Nanobody designs against the ribonuclease P protein of Buchnera aphidicola

The starting nanobody meets its target, the protein component of Buchnera aphidicola ribonuclease P, with all three CDRs and part of its framework.

Target: MIFENSNSLVKNTFSLQKKKKIINLVEFDYVFQQPKIVKNLYFTLFSRKNFLNYSRLGILVNKKNIKYAYCRNYIKRIIKEKFRIYQHQLLFLDFIIVVKKIIVFKKKKFIKNLEELWFFSYNFLLD

Starting nanobody: EVQLVESGGGVVQPGGSLRLSCVASRITFSTDIMAWYRQTPGNQRDWLATIIDIELRYYADSVKGRFTVSRDNAKNTVYLQMNSLRPEDTALYYCRDLLVDYWGQGTLVTVSS

Here is the predicted structure of the unmutated complex.
């Protein structure tokens, strides 16, 4: 697994779909100013309510945790795709997802852990 | 109970260096995610740096390249090494345990000619 250096290169943006393009420029200082934090096997999630009618996402995949660039790119793609699918249920939240070190990658388990984060975030909004 | 005590503040000339320390006085819960903030009078606290575990470090653009956050788990201490200090770095500096949302009392840094 290959790591990327902390916050140096990646202010992550997307989604590329024409009709429902959402610009996901997360402001790291906004989230880190007052984050809610959830951890699981694969991720540490920082989140903060925003006052927008859309969600923003930052993905931090450090070379120290994920060594190879192709692994980091693959992981980012999975996270982006799941965010796009769930984004309409995640309104009013800014996210920073930090990917932990992964010794044995199992796609189903990775996706399950990611979906659990979105579920916890949704319940946080209902509070 | 967790108590965070910052130290190492003081008066320094522009271009100088200081090293701040933040000591956690309790061991009963994790200090995995620690952060530094600063505050000038009349303003909100600004985030400067976050350290996750030993190795994952994130910085605000305003301090990137000049400040380094680190930790020594044997001493339950988080450090902020501040280099190339400028007058605008004058502030009250706080450490924060992000998981339990607990703040230290602050240590004053003054950068002046």

Numbering is sequential along each chain, with no antibody scheme. Framework residues Y37, R45 and W47, with R96 of CDR3, hold the target's helix around F32 and Q33. CDR2 lies across the target's strand residues F46, L60 and V98 and reaches its N62 loop, while CDR1 and CDR3 cover target P35, I37 and K39. All structures and binding effects here are computed, and none has been tested experimentally. Each design is compared with the parent sequence, the best one so far.

Design 1. E55S+Y58N+L98Y+L99M replaces binder residues that touch target K64, L60, P35 and the I37/K39 pair, respectively. Make these substitutions and predicted binding drops sharply, so the parent stays. No reliable pose emerges. Disturbing CDR2 and CDR3 together may remove too much support, but no single substitution can be blamed.

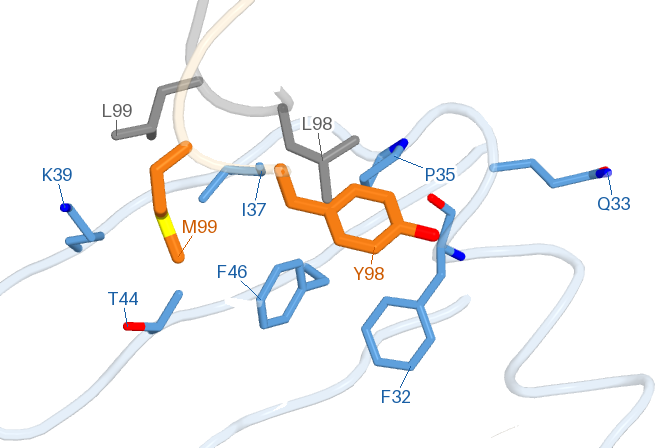
L98Y+L99M near target P35, I37 and K39, with old side chains gray, new ones orange and target residues blue. Dashes in these pictures mark polar contacts in a single prediction; the description keeps to bonds found in a majority of the models.

Design 2. I52L+L99I swaps isomers at sites resting on target F46 and V98, and on target I37 and K39. The pair seems to diminish modeled affinity and is dropped. L52 keeps its partners and adds target T44, but I99 only grazes its own. Branching closer to the backbone may cost position 99 its reach.

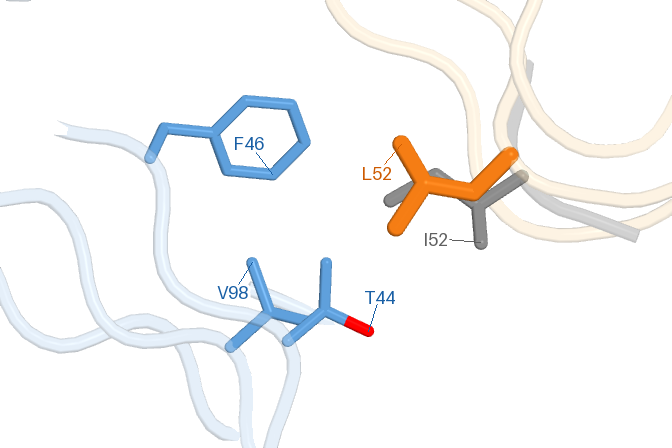
I52L beside target T44, F46 and V98.

Design 3. T50I+L56N changes a threonine against target F32 and a leucine against target N62. Against the parent, predicted binding is stronger, and this becomes the new parent sequence. I50 spans target F32 and F46, while N56 hydrogen-bonds to target N62 and N65. Both plausibly suit their surroundings: hydrocarbon against aromatic rings, an amide against a polar loop.

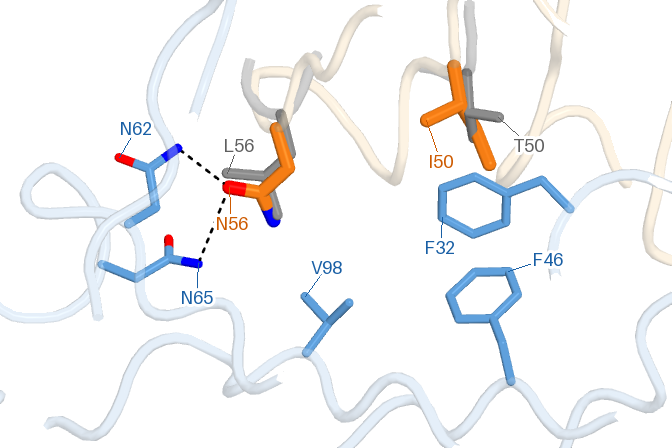
T50I+L56N with target F32, F46, N62 and N65.

Design 4. I50T+Y58K alters the binder where it meets target F32 and F46, and target L60. Its modeled grip is greatly loosened, and the parent stands. T50 loses F46, K58 lies against target F28, and the pose shifts, breaking the salt bridge from binder D32 to target K39. A charge probably sits poorly on this hydrophobic patch, though the reversion may also contribute.

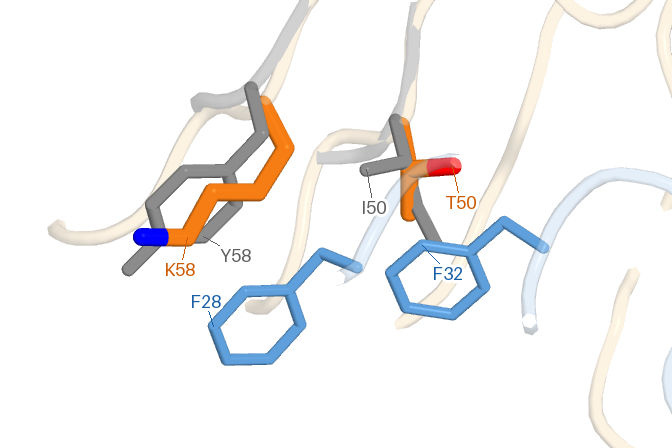
I50T+Y58K near target F28 and F32, with the old binder superposed on the new pose.

Design 5. F29S+Y58L replaces a CDR1 phenylalanine with no steady target contact and the tyrosine on target L60. With these substitutions predicted binding goes up, and both are carried forward. S29 makes no steady contact either, but L58 nestles among target F28, F32 and L60, and the backbone of binder E55 gains a hydrogen bond to target N62. Leucine's fit is the likelier explanation, although it is not tested alone.

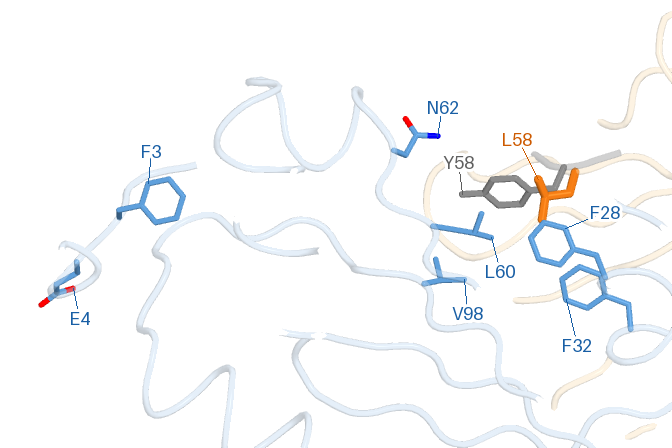
Y58L among target F28, F32 and L60.

Design 6. I54V+L58H changes a residue without steady contact and the leucine among target F28, F32 and L60. It appears to lower modeled affinity and is set aside. V54 stays clear of the target, H58 retains only L60, and binder E55 loses its backbone bond. A polar ring seems a poor replacement for leucine in this greasy corner.

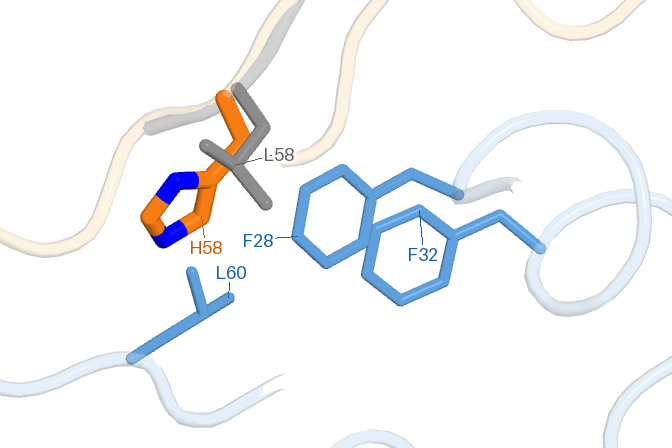
L58H with target F28, F32 and L60.

Design 7. I52W+L58Y puts aromatics where the parent touches target F46 and V98, and target F28, F32 and L60. Relative to the parent, computed binding is much weaker, so neither is kept. The pose moves, leaving W52 on target F28 and L60 and Y58 on F28 alone. Tryptophan may be too large for isoleucine's place on the sheet.

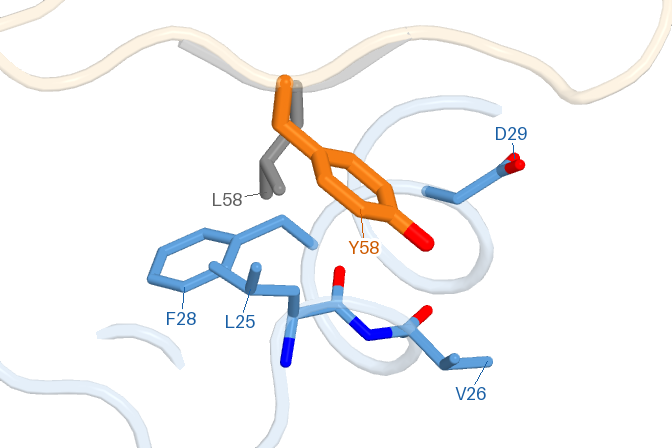
L58Y near target L25, V26, F28 and D29, with the old binder superposed on the new pose.

Design 8. I52T+E55D alters the isoleucine on target F46 and V98 and the glutamate that bonds to target N62 and now forms a salt bridge with K64. The predicted hold slackens greatly, and the parent remains. Neither new residue keeps a steady contact. Threonine brings a hydroxyl to a nonpolar surface and aspartate has less reach, but their effects cannot be separated here.

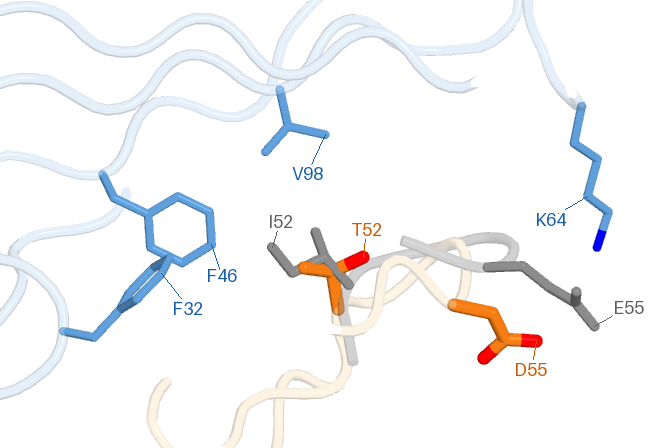
E55D+I52T near target F46, K64 and V98.

Design 9. D32Y+I50L replaces the binder's salt bridge partner for target K39 and its isoleucine on target F32 and F46. If you make this pair, predicted binding falls steeply, so it is discarded. The complex has no dependable pose. Lost charge pairing, added bulk or altered branching could each be responsible.

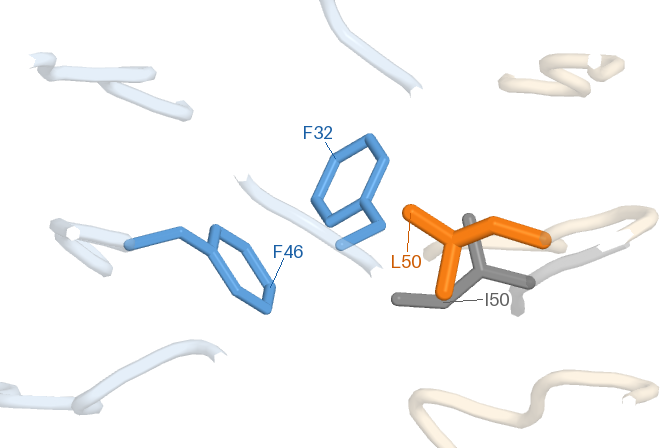
I50L by target F32 and F46.

Design 10. N56K+L99I changes the asparagine bonded to target N62 and the leucine on target I37 and K39. This seems to cut modeled affinity severely, leaving the parent in place. K56 merely brushes target L60 and N62, and in the shifted pose both I99 and binder I33 lose target I37. Lysine probably cannot reproduce the short amide's bonding, and nearby target K64 may repel it.

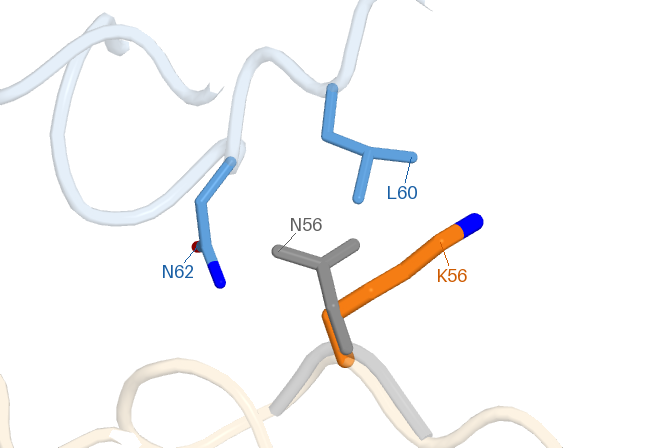
N56K near target L60 and N62, with the old binder superposed on the new pose.

Design 11. I52Y+Y59V replaces the isoleucine on target F46 and V98 and a tyrosine without steady contact. Compared with the parent, it is predicted to be weaker and goes no further. Y52 keeps only V98, V59 makes no steady contact, and binder E55 loses its bond to target N62. As with tryptophan, a ring at 52 seems unable to settle against F46.

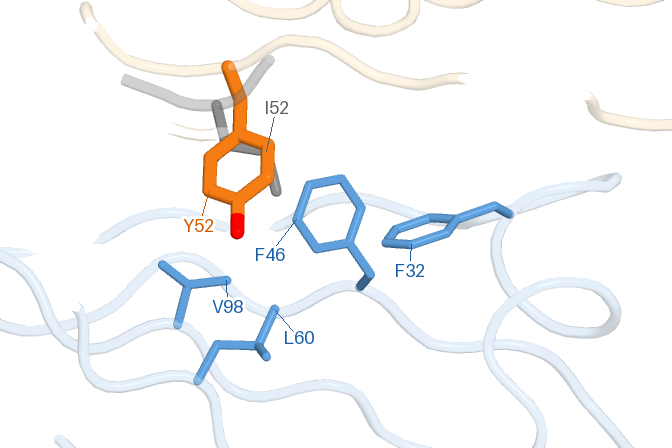
I52Y with target F32, F46, L60 and V98.

Design 12. I52V+I54E+E55D+R57I reworks CDR2, where I52 touches target F46 and V98, E55 engages target N62 and K64, and the other two lack steady contacts. The modeled grip tightens, and all four enter the parent sequence. V52 covers target T44, F46 and V98. D55 gives up K64 but meets target K101 and bonds through its backbone to target N62 and N65, while E54 and I57 stay uninvolved. Binder N56 trades N62 for N65, and binder T31 gains a backbone bond to target K39. Smaller side chains may let the loop seat better. E55D also appeared in design 8, so its effect probably depends on its neighbors.

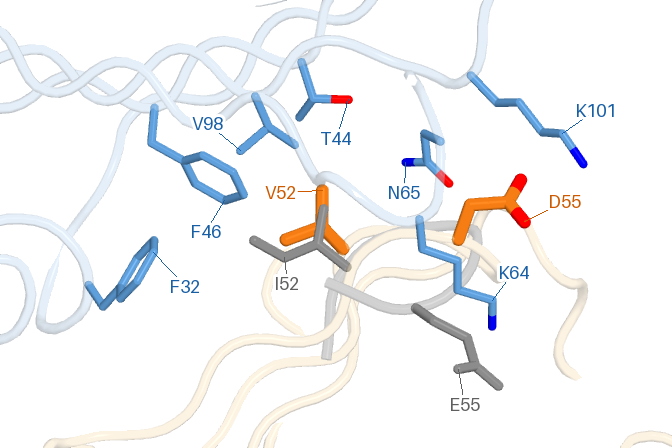
I52V+E55D with target T44, F46, K64, N65, V98 and K101.

Design 13. D55P+L98I changes the aspartate at target N62, N65 and K101 and the leucine on target P35 and I37. Introduce these and expected binding goes down, so the parent is retained. I98 keeps both partners. P55 rests on target N62 and K64 without the backbone bonds, and binder N56 loses its bond to N65. Proline, rigid and lacking an amide hydrogen, likely disrupts this network.

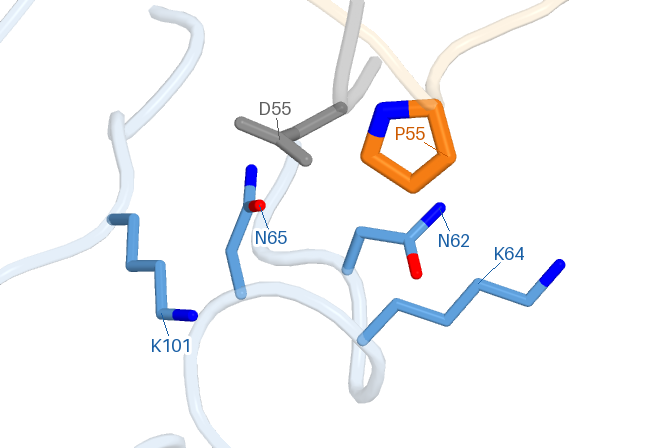
D55P beside target N62, K64, N65 and K101.

Design 14. T31V+I50L replaces the threonine whose backbone bonds to target K39 and the isoleucine on target F32 and F46. It appears to reduce computed affinity greatly and is not adopted. V31 loses steady contact and binder D55 leaves target K101, yet L50 keeps both rings and binder D32 pairs with K39. The contacts do not explain so large a drop.

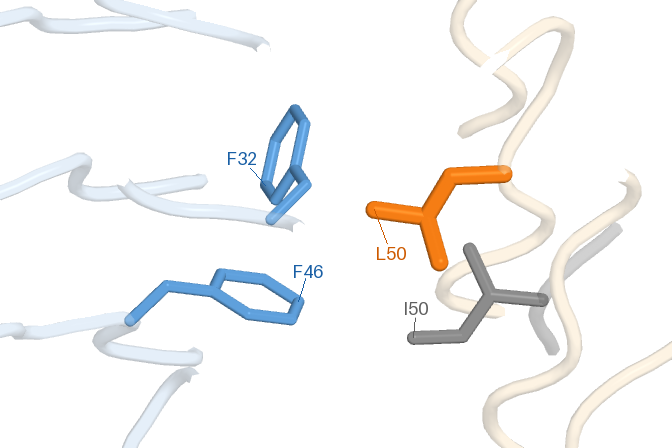
I50L against target F32 and F46.

Design 15. I50V+L58F changes the residues on target F32 and F46, and on target F32 and L60. Set against the parent, predicted binding is weaker, and the parent holds. V50 no longer reaches F46, while F58 leaves F32 to lie on target L60 and V98. Valine is probably too short here, and the flat ring may fit less snugly than leucine.

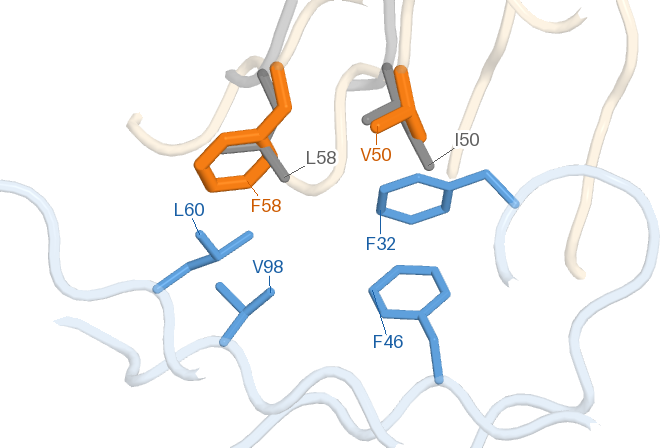
L58F+I50V with target F32, F46, L60 and V98.

Design 16. V52A+L58Y+L98A+L99V alters binder residues covering target T44, F46 and V98, target F32 and L60, and target P35 and I37. The predicted grip is much loosened, and none is kept. A52 retains only F46, Y58 only L60, and A98 and V99 scarcely reach the target. Thinner hydrophobic packing across both loops is the likely cause.

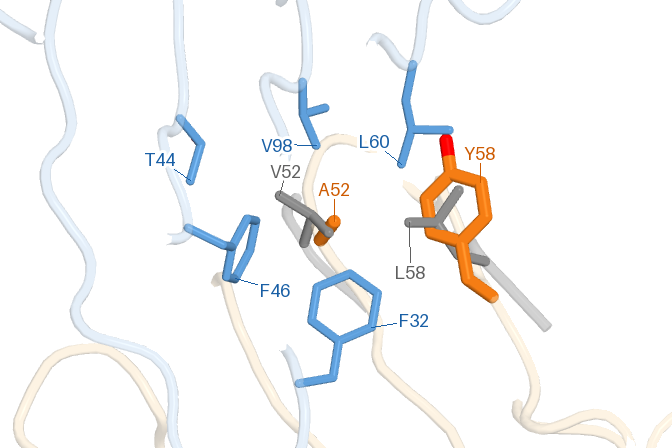
V52A+L58Y with target F32, T44, F46, L60 and V98.

Design 17. T31Q+V52N+L58W+R96Q replaces the threonine bonded to target K39, two hydrophobic CDR2 contacts, and the arginine bonded to the backbone of target F32 and Q33. With these changes predicted binding plunges, and the parent stays. No trustworthy pose is found, so individual effects are unknown, though polarity at 52 and bulk at 58 echo earlier losses.

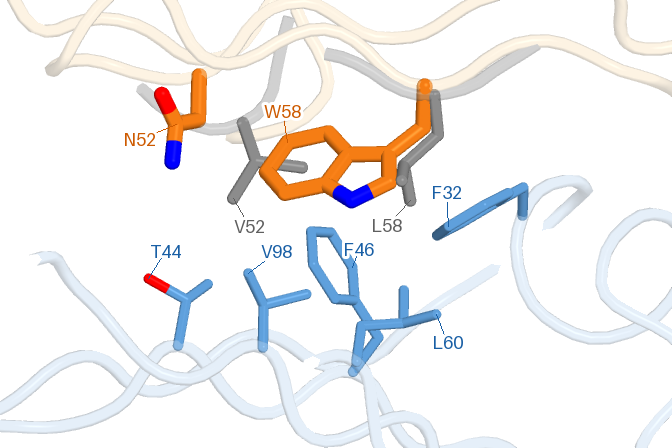
L58W+V52N near target F32, T44, F46, L60 and V98, with the variant superposed on the earlier design's pose.

The best overall is design 12, which carries F29S+T50I+I52V+I54E+E55D+L56N+R57I+Y58L. It is predicted to bind far better than the start, with a confidently modeled interface.

Final nanobody: EVQLVESGGGVVQPGGSLRLSCVASRITSSTDIMAWYRQTPGNQRDWLAIIVDEDNILYADSVKGRFTVSRDNAKNTVYLQMNSLRPEDTALYYCRDLLVDYWGQGTLVTVSS

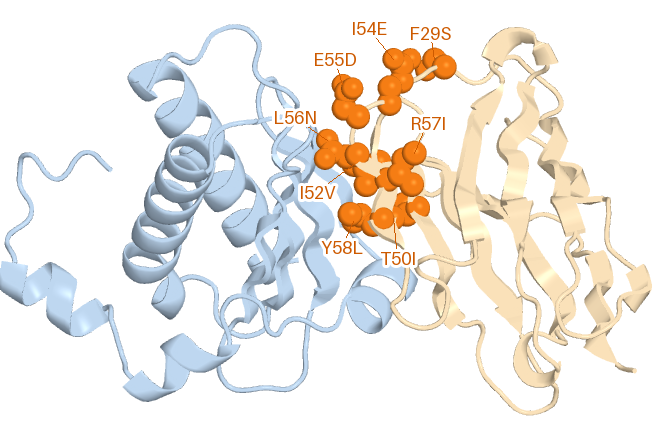
The final complex, with the target pale blue, the binder pale orange and side chains differing from the start as orange spheres.

For this target, the predictions favor medium-sized aliphatic side chains over the hydrophobic patch formed by its F32, F46, L60 and V98: isoleucine at binder position 50, valine or isoleucine at 52, and leucine at 58. The target's N62/N65 loop appears to prefer short polar partners, binder D55 and N56, with the backbone free to bond. Binder I33, L98 and L99 cover target I37, with L98 also on P35, and binder T31 bonds to target K39. Binder Y37, R45, W47 and R96 hold the helix around target F32 and Q33, although of these only R96 was varied.

The predictions disfavor rings or polar groups at binder positions 52 and 58, leucine or smaller residues at 50, proline at 55, lysine at 56, and beta-branched residues at 99. Since every design combines substitutions, these preferences are inferences from the pattern as a whole.